# Design review: a helical minibinder against a Terriglobia acyltransferase

The starting design is an 81-residue, four-helix minibinder that sits around a largely hydrophobic helical stretch near the N-terminus of its target, an acyltransferase from Terriglobia. The target sequence may represent just one domain.

Target: MLVTALIPVVRALGPVLEGGRRLWGHASLAAQIRHPLPPSVVVLGAPEVRGSGEIRCGRDLLLYPDVYLETQVPGRILLSDGVVLSRGVHIMSGADIFIGAGTMVGEYTSIRDSSHQRTRGRSLRDSGSMAKSIRIGEEVWIGRGVTVLGGVCIGRGATVGANAVVTSDVSPGDVVAGVPARSIATKARQSSFQEQTL

Starting design: MTEEQYEEFMEYGARGDLEAMTDFVMDYMVEQGLPASEELRAAFREMFAFLAAGGASPEEQERRMEEFVRRIIAILERDLS

Folding the sequences together gives this model.
Amino acid sequence: MLVTALIPVVRALGPVLEGGRRLWGHASLAAQIRHPLPPSVVVLGAPEVRGSGEIRCGRDLLLYPDVYLETQVPGRILLSDGVVLSRGVHIMSGADIFIGAGTMVGEYTSIRDSSHQRTRGRSLRDSGSMAKSIRIGEEVWIGRGVTVLGGVCIGRGATVGANAVVTSDVSPGDVVAGVPARSIATKARQSSFQEQTL
Amino acid sequence: MTEEQYEEFMEYGARGDLEAMTDFVMDYMVEQGLPASEELRAAFREMFAFLAAGGASPEEQERRMEEFVRRIIAILERDLS
Repeated sequence: MLVTALIPVVRALGPVLEGGRRLWGHASLAAQIRHPLPPSVVVLGAPEVRGSGEIRCGRDLLLYPDVYLETQVPGRILLSDGVVLSRGVHIMSGADIFIGAGTMVGEYTSIRDSSHQRTRGRSLRDSGSMAKSIRIGEEVWIGRGVTVLGGVCIGRGATVGANAVVTSDVSPGDVVAGVPARSIATKARQSSFQEQTL
Repeated sequence: MTEEQYEEFMEYGARGDLEAMTDFVMDYMVEQGLPASEELRAAFREMFAFLAAGGASPEEQERRMEEFVRRIIAILERDLS
């Protein structure tokens, strides 16, 4: 079988092509941003980058395919050490978006600090937009399909349930879910469930 | 390849060391039992030079990668026969 004769080639070439894909992803991102990209950042698919390129990356990031990053002056994006951006994550900054160290952002989550304004007597396309900074703390777990609105602070160690719409601040260590996202438990309360009566 | 091997490869890439990247891959191919040749080495070097530049459009990158892979496979098939 022709397939059998090619097995050693395919088996060896696959990992080499994966290395090439990582090289391309890292180089493509590095070429589109204004700040140095640490070598330890793993880019598994070249992100789409638009705007000013005012994006700072810490060490040991992991970016999955189909990530979208956009900065509109004066907006900036800061991705701290160890941040994971899962497939299809969309980040658009018109003010500032900060994501703290070790935070994991689930697939297809949208983090946008701006929205169109509605101005009396004008079309939506002609009414402009407003941006309010977003700050996401360290060690936050954001589920898949989440929407984070402008002006929101998500405290350190918080958990955001899948498909939630975060319209207001989330306290450190809190667990929120739903549309709009509301507290359902804190991590401190969750740990107390382990205490049992004798 | 292990994640440590990918990290080593990417360190070479980050500093633009095409020779180290190419040597790394050639050593890996020999470890997998495949023939090494100067033609194969040149093919990988050209591919990594293109990928490391990072400036091509996604469509151009895809087209060029098909060309590189086709060439590499052809070299290996000839050398195995």

Binder helices 2, 3 and 4 cover the target's Leu6, Val9, Ala12, Leu13, Val16 and Leu17, and helix 3 continues over Gly20, Leu23 and Trp24. Helix 1 lies along the target from Pro15 to His26 and reaches a loop at Pro39.

All structures and binding changes described here are computational predictions, not measurements. Each mutant is made from the best design so far, the incumbent, and compared with it. Mutated residues always belong to the binder.

## Glu3 to Gln, Glu11 to Tyr, Leu51 to Met

Glu3 forms a salt bridge with target Arg22, Glu11 rests against target Pro39, and Leu51 covers target Gly20, Leu23 and Trp24. Predicted binding is much weaker, and the starting design stays. The mutant cannot be placed reliably on the target, so there are no contacts to show which mutation is responsible.

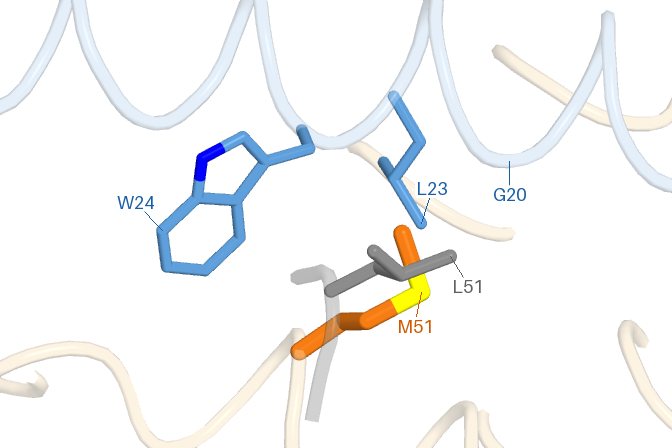
Leu51 to Met beside target Gly20, Leu23 and Trp24, with the old side chain in gray, the new one in orange and target residues in blue. These views use one predicted model apiece and draw its polar contacts as dashes; the discussion ignores those that don't recur across predictions.

## Phe44 to Leu, Leu51 to Phe, Ala56 to Leu

Phe44 meets target Leu13 and Val16, Leu51 faces target Gly20, Leu23 and Trp24, and Ala56, in a loop, grazes that same tryptophan. Computed binding falls sharply, and the mutations are dropped. No dependable pose emerges. Lost bulk at position 44 or crowding near target Trp24 could each contribute.

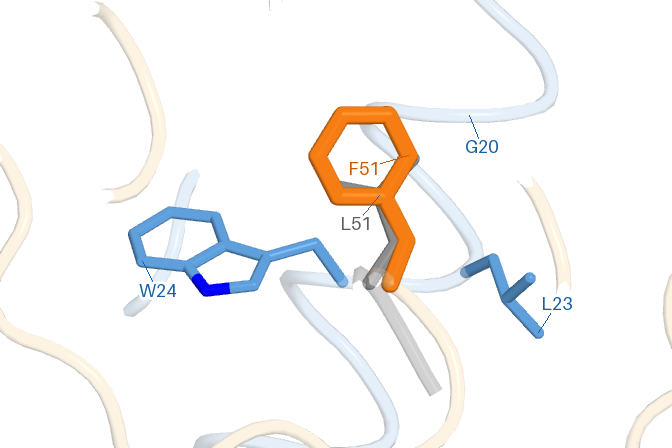
Leu51 to Phe, with target Gly20, Leu23 and Trp24.

## Glu77 to Leu

Glu77, on helix 4, lies against target Leu6. The mutation is predicted to improve binding, and this mutant becomes the incumbent. Leu77 keeps that contact and adds target Ala5. A hydrocarbon side chain probably suits this nonpolar patch better than a carboxylate, which is costly to withdraw from water.

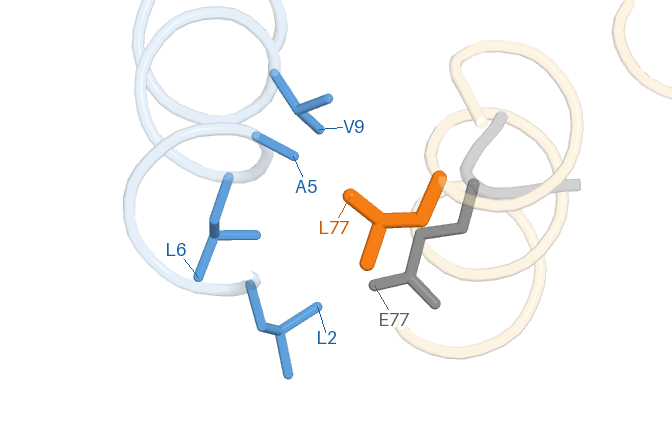
Glu77 to Leu, with target Leu2, Ala5, Leu6 and Val9.

## Gln32 to Tyr, Phe44 to Lys, Ala52 to Gln

Gln32 touches target Ala12, Phe44 sits on target Leu13 and Val16, and Ala52 meets target Leu23. The combination is predicted to be severely damaging and is discarded. The binder's placement becomes uncertain. Putting a charged lysine against aliphatic side chains is a plausible cause, although it is not tested alone.

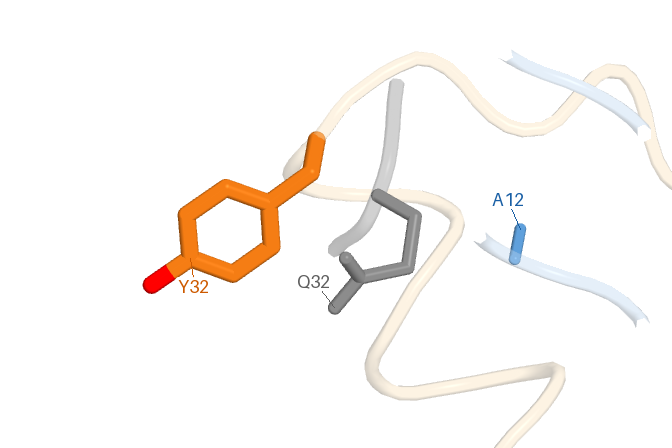
Gln32 to Tyr near target Ala12, with the mutant overlaid on the earlier design's pose.

## Glu3 to Arg

Glu3, early in helix 1, pairs with target Arg22. Computed binding goes down steeply, leaving the incumbent in place. Arg3 finds no lasting partner, and binder Phe9 and Phe48 both lose target Leu23, although binder Tyr6 gains packing against target Pro15. Repulsion between the two arginines may shift helix 1 and disturb its neighbors.

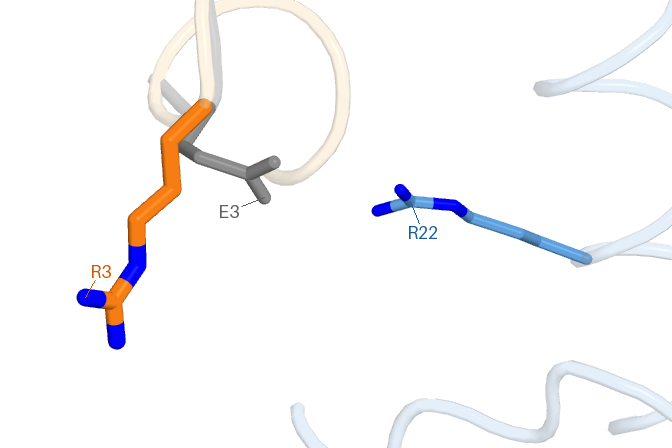
Glu3 to Arg, with target Arg22.

## Leu51 to Asn

Leu51, on helix 3, covers target Gly20, Leu23 and Trp24. Predicted binding is stronger, and Asn51 is carried forward with Leu77.

Asparagine touches the same residues, and the gains appear elsewhere. The backbone of binder Ala56 now hydrogen-bonds to target Trp24, binder Phe48 reaches target Val16, and binder Tyr6 leans against target Pro15. Glycine allows helices to approach closely, so a more compact side chain opposite target Gly20 may let the binder settle better.

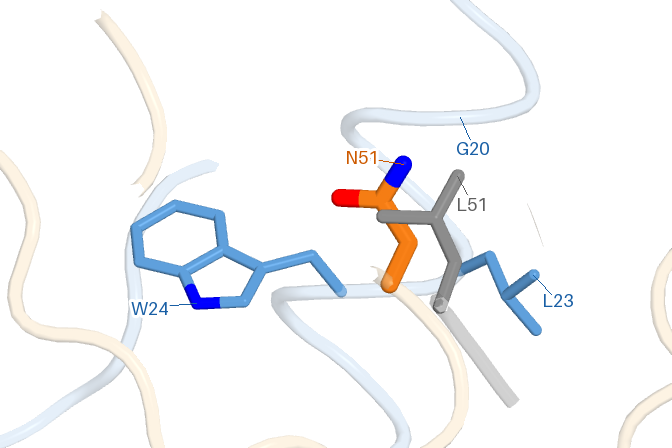
Leu51 to Asn, with target Gly20, Leu23 and Trp24.

## Val25 to Ile, Asn51 to Leu, Leu77 to Glu

Val25, on helix 2, contacts target Val16. Asn51 faces target Gly20, Leu23 and Trp24, while Leu77 covers target Ala5 and Leu6. The set is predicted to impair binding greatly and is not kept. It yields no trustworthy pose. Two of the mutations undo earlier gains, leaving the starting design with only Ile25 changed, which suggests that the extra methyl group is also poorly accommodated.

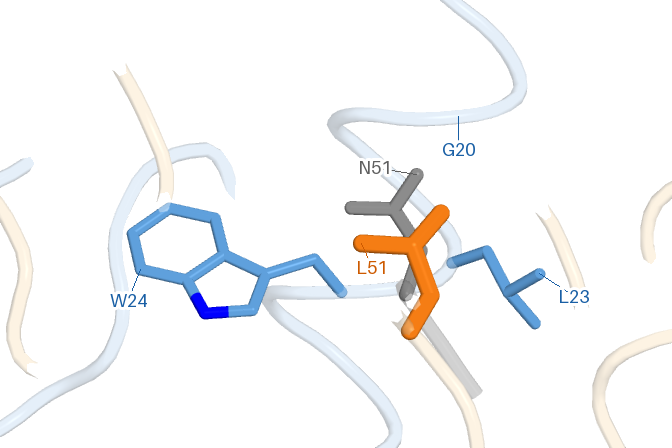
Asn51 to Leu near target Gly20, Leu23 and Trp24, with the mutant overlaid on the earlier design's pose.

## Glu7 to Gln, Glu11 to Pro, Met47 to Leu

Glu7 sits near the like charge of target Asp60, Glu11 touches target Pro39, and Met47 meets target Leu17. Predicted binding is far weaker, so the incumbent stands.

Gln7 only brushes target Val42, Pro11 holds no stable contact, and Leu47 scarcely reaches target Leu17. Packing against target Pro15 and Val16 also thins. Proline lacks the amide hydrogen needed for helical hydrogen bonding, so distortion of helix 1 is a reasonable but unproven explanation.

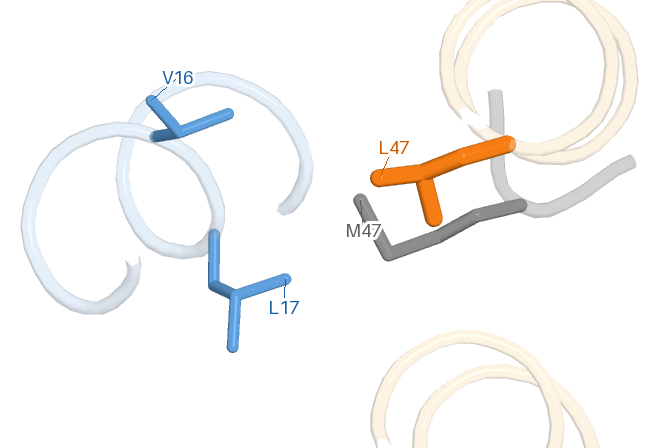
Met47 to Leu, with target Val16 and Leu17.

## Glu3 to Asp, Phe48 to Leu, Gly55 to Thr

Glu3 bridges to target Arg22, Phe48 spans target Val16 and Leu23, and loop residue Gly55 skims target Ser28. Together the mutations are predicted to be beneficial, and all three enter the incumbent.

Neither Asp3 nor Thr55 has a persistent target contact, Leu48 only grazes target Leu23, and binder Met47 loses target Leu17. However, binder Met1 gains target Val16, binder Met10 gains target Pro39, and binder Glu7 forms a salt bridge with target Arg59. The benefit may come from a reseating of helix 1. The bridge to target Arg22 appears dispensable here.

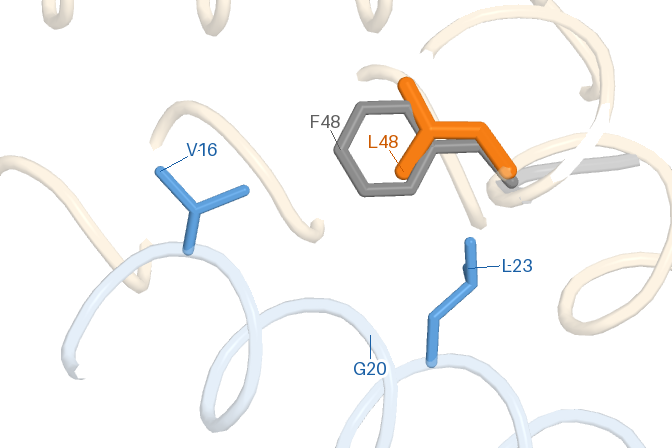
Phe48 to Leu, with target Val16, Gly20 and Leu23.

## Leu48 to Phe

Leu48 makes only marginal contact with target Leu23. With phenylalanine restored, computed binding goes down, so leucine stays.

The ring regains target Val16 and Leu23, and binder Met47 recovers target Leu17, but the newly acquired contacts of binder Met1, Glu7 and Met10 disappear. This reversion isolates position 48: the larger residue seems to improve local packing at the expense of helix 1's fit.

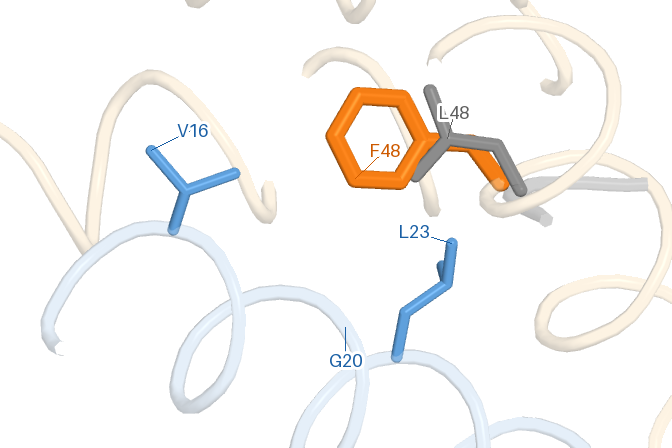
Leu48 to Phe, with target Val16, Gly20 and Leu23.

## Glu7 to Leu, Ala14 to Val, Leu80 to Met

Glu7 pairs with target Arg59, Ala14 touches target Pro39, and Leu80 lightly contacts target Ala5 and Val9. The trio is predicted to be advantageous, and this mutant takes over as incumbent.

Leu7 trades the salt bridge for packing against target Pro39 and Ser40, Val14 keeps the proline contact, and Met80 settles onto target Val9. Better nonpolar coverage at both ends of the site is a likely reason, though the individual contributions cannot be separated.

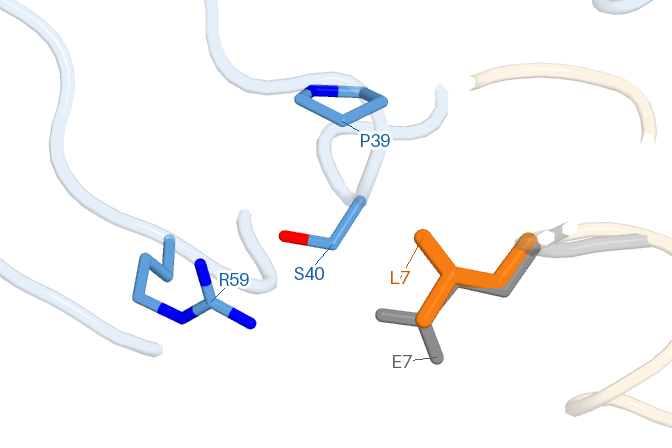
Glu7 to Leu, with target Pro39, Ser40 and Arg59.

## Phe9 to Asn

Phe9, on helix 1, lies over target Gly19 and Leu23. This single mutation is predicted to be highly deleterious, and phenylalanine is retained. No well-defined complex results. The ring probably fills the hollow left by the glycine and shields the leucine, which a small polar amide cannot do.

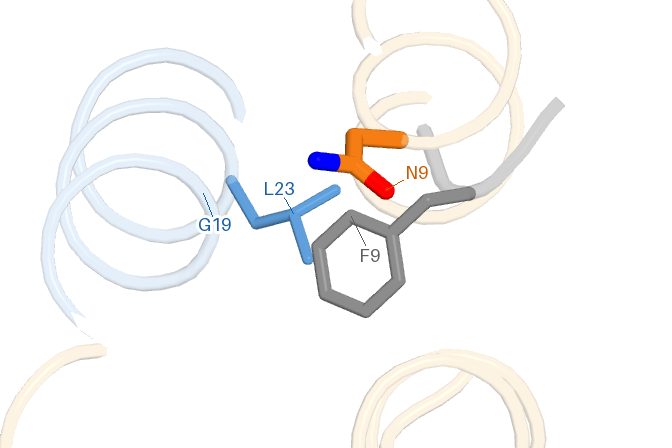
Phe9 to Asn, with target Gly19 and Leu23.

## Leu34 to Met, Asn51 to Val, Ala52 to Val

Loop residue Leu34 touches target Val9, Asn51 faces target Gly20, Leu23 and Trp24, and Ala52 adjoins target Leu23. Predicted binding weakens greatly, and none of the mutations is adopted.

Met34 spreads across target Pro8, Val9 and Ala12, and Val51 keeps asparagine's partners, but Val52 hardly meets target Leu23. Target Trp24 loses both its hydrogen bond to binder Ala56 and its contact with binder Pro58, while binder Met65 leaves target Leu17. Adjacent beta-branched residues may strain helix 3 and displace the following loop.

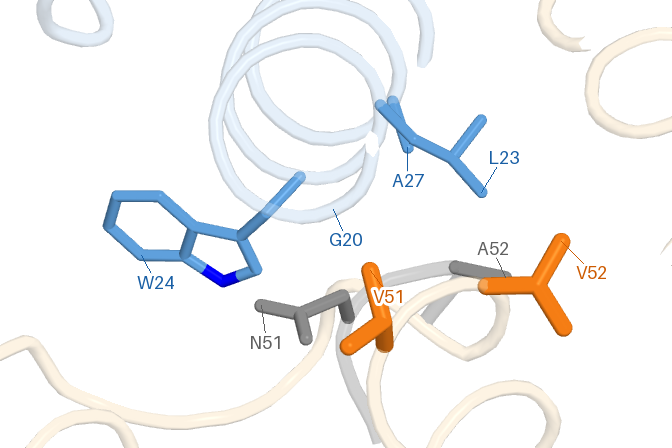
Asn51 to Val and Ala52 to Val, with target Gly20, Leu23, Trp24 and Ala27.

## Met29 to Ile

Met29, on helix 2, rests against target Ala12. The mutation is predicted to be roughly neutral, and the incumbent keeps methionine. Ile29 exchanges that contact for glancing ones with target Leu13 and Val16, suggesting that this position has some latitude among nonpolar residues.

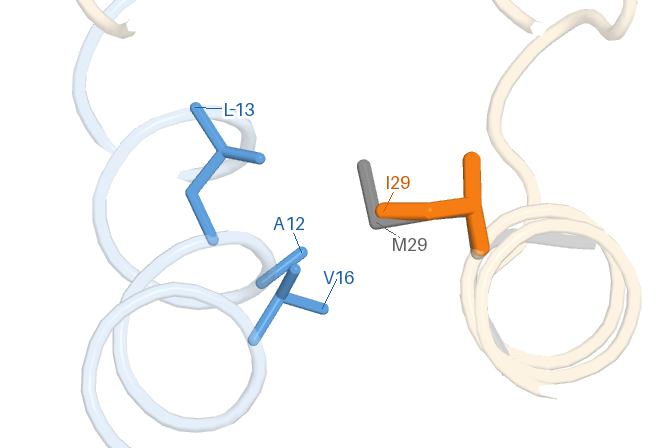
Met29 to Ile, with target Ala12, Leu13 and Val16.

## Val14 to Ile, Leu34 to Arg, Ala52 to Gly

Val14 contacts target Pro39, Leu34 target Val9, and Ala52 target Leu23. The combination is predicted to impair binding and is set aside.

Ile14 adds target His26, but Arg34 only skims target Pro8, Val9 and Ala12, as Gly52 does target Leu23 and Ala27. Binder Met10, Met65 and Leu77 lose target Pro39, Leu17 and Ala5, respectively. A charge beside a nonpolar patch, or glycine's flexibility within a helix, could explain the decline.

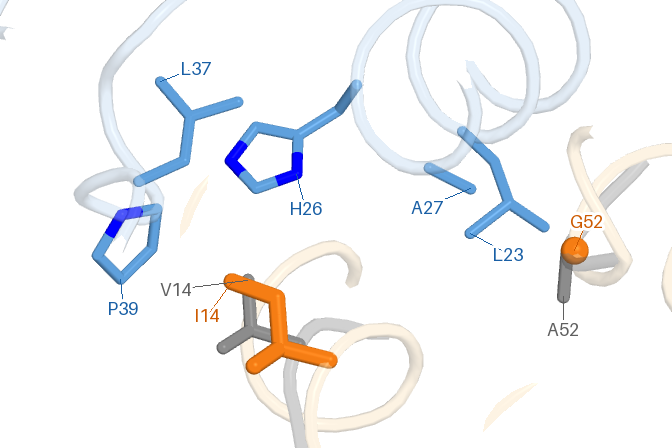
Val14 to Ile and Ala52 to Gly, with target Leu23, His26, Ala27, Leu37 and Pro39.

## The resulting design

The best design overall is the mutant that introduces Leu7, Val14 and Met80, and it also inherits Asp3, Leu48, Asn51, Thr55 and Leu77. Its predicted binding is much stronger than the starting design's, and its interface is modelled with confidence.

Final design: MTDEQYLEFMEYGVRGDLEAMTDFVMDYMVEQGLPASEELRAAFREMLAFNAAGTASPEEQERRMEEFVRRIIAILLRDMS

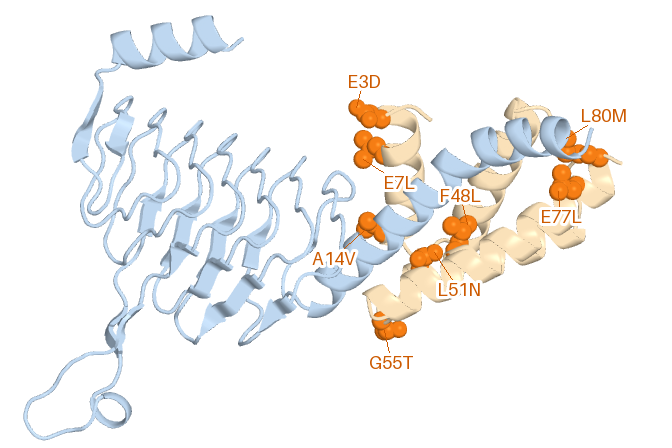
The whole final complex, with the target in pale blue, the binder in pale orange and side chains that differ from the start as orange spheres.

## What this target wants from a binder

The predictions favor continuous nonpolar coverage of the target's helical stretch. Binder Leu34, Leu76, Leu77 and Met80 cover the end around target Leu6 and Val9. Binder Val25, Tyr28 and Phe44, together with helix 4, enclose target Leu13, Val16 and Leu17. On helix 1, Tyr6 hydrogen-bonds to the backbone of target Pro15, while Leu7, Met10 and Val14 gather around target Pro39.

The clearest preferences come from single mutations: a large hydrophobic ring over a small amide at binder position 9, leucine over glutamate at 77, leucine over phenylalanine at 48, and compact, polar asparagine over leucine at 51. The last two suggest that modest size on helix 3 lets contacts form elsewhere, including the backbone hydrogen bond to target Trp24. Position 3 accepts either acidic residue without needing a salt bridge.

The predictions argue against a positive charge facing target Arg22 and against a small polar residue at position 9. More tentatively, since these changes appear only in combinations, they disfavor proline within helix 1, extra bulk at 25, charge at 34 or 44, valine or large side chains at 51, and replacing the alanine at 52.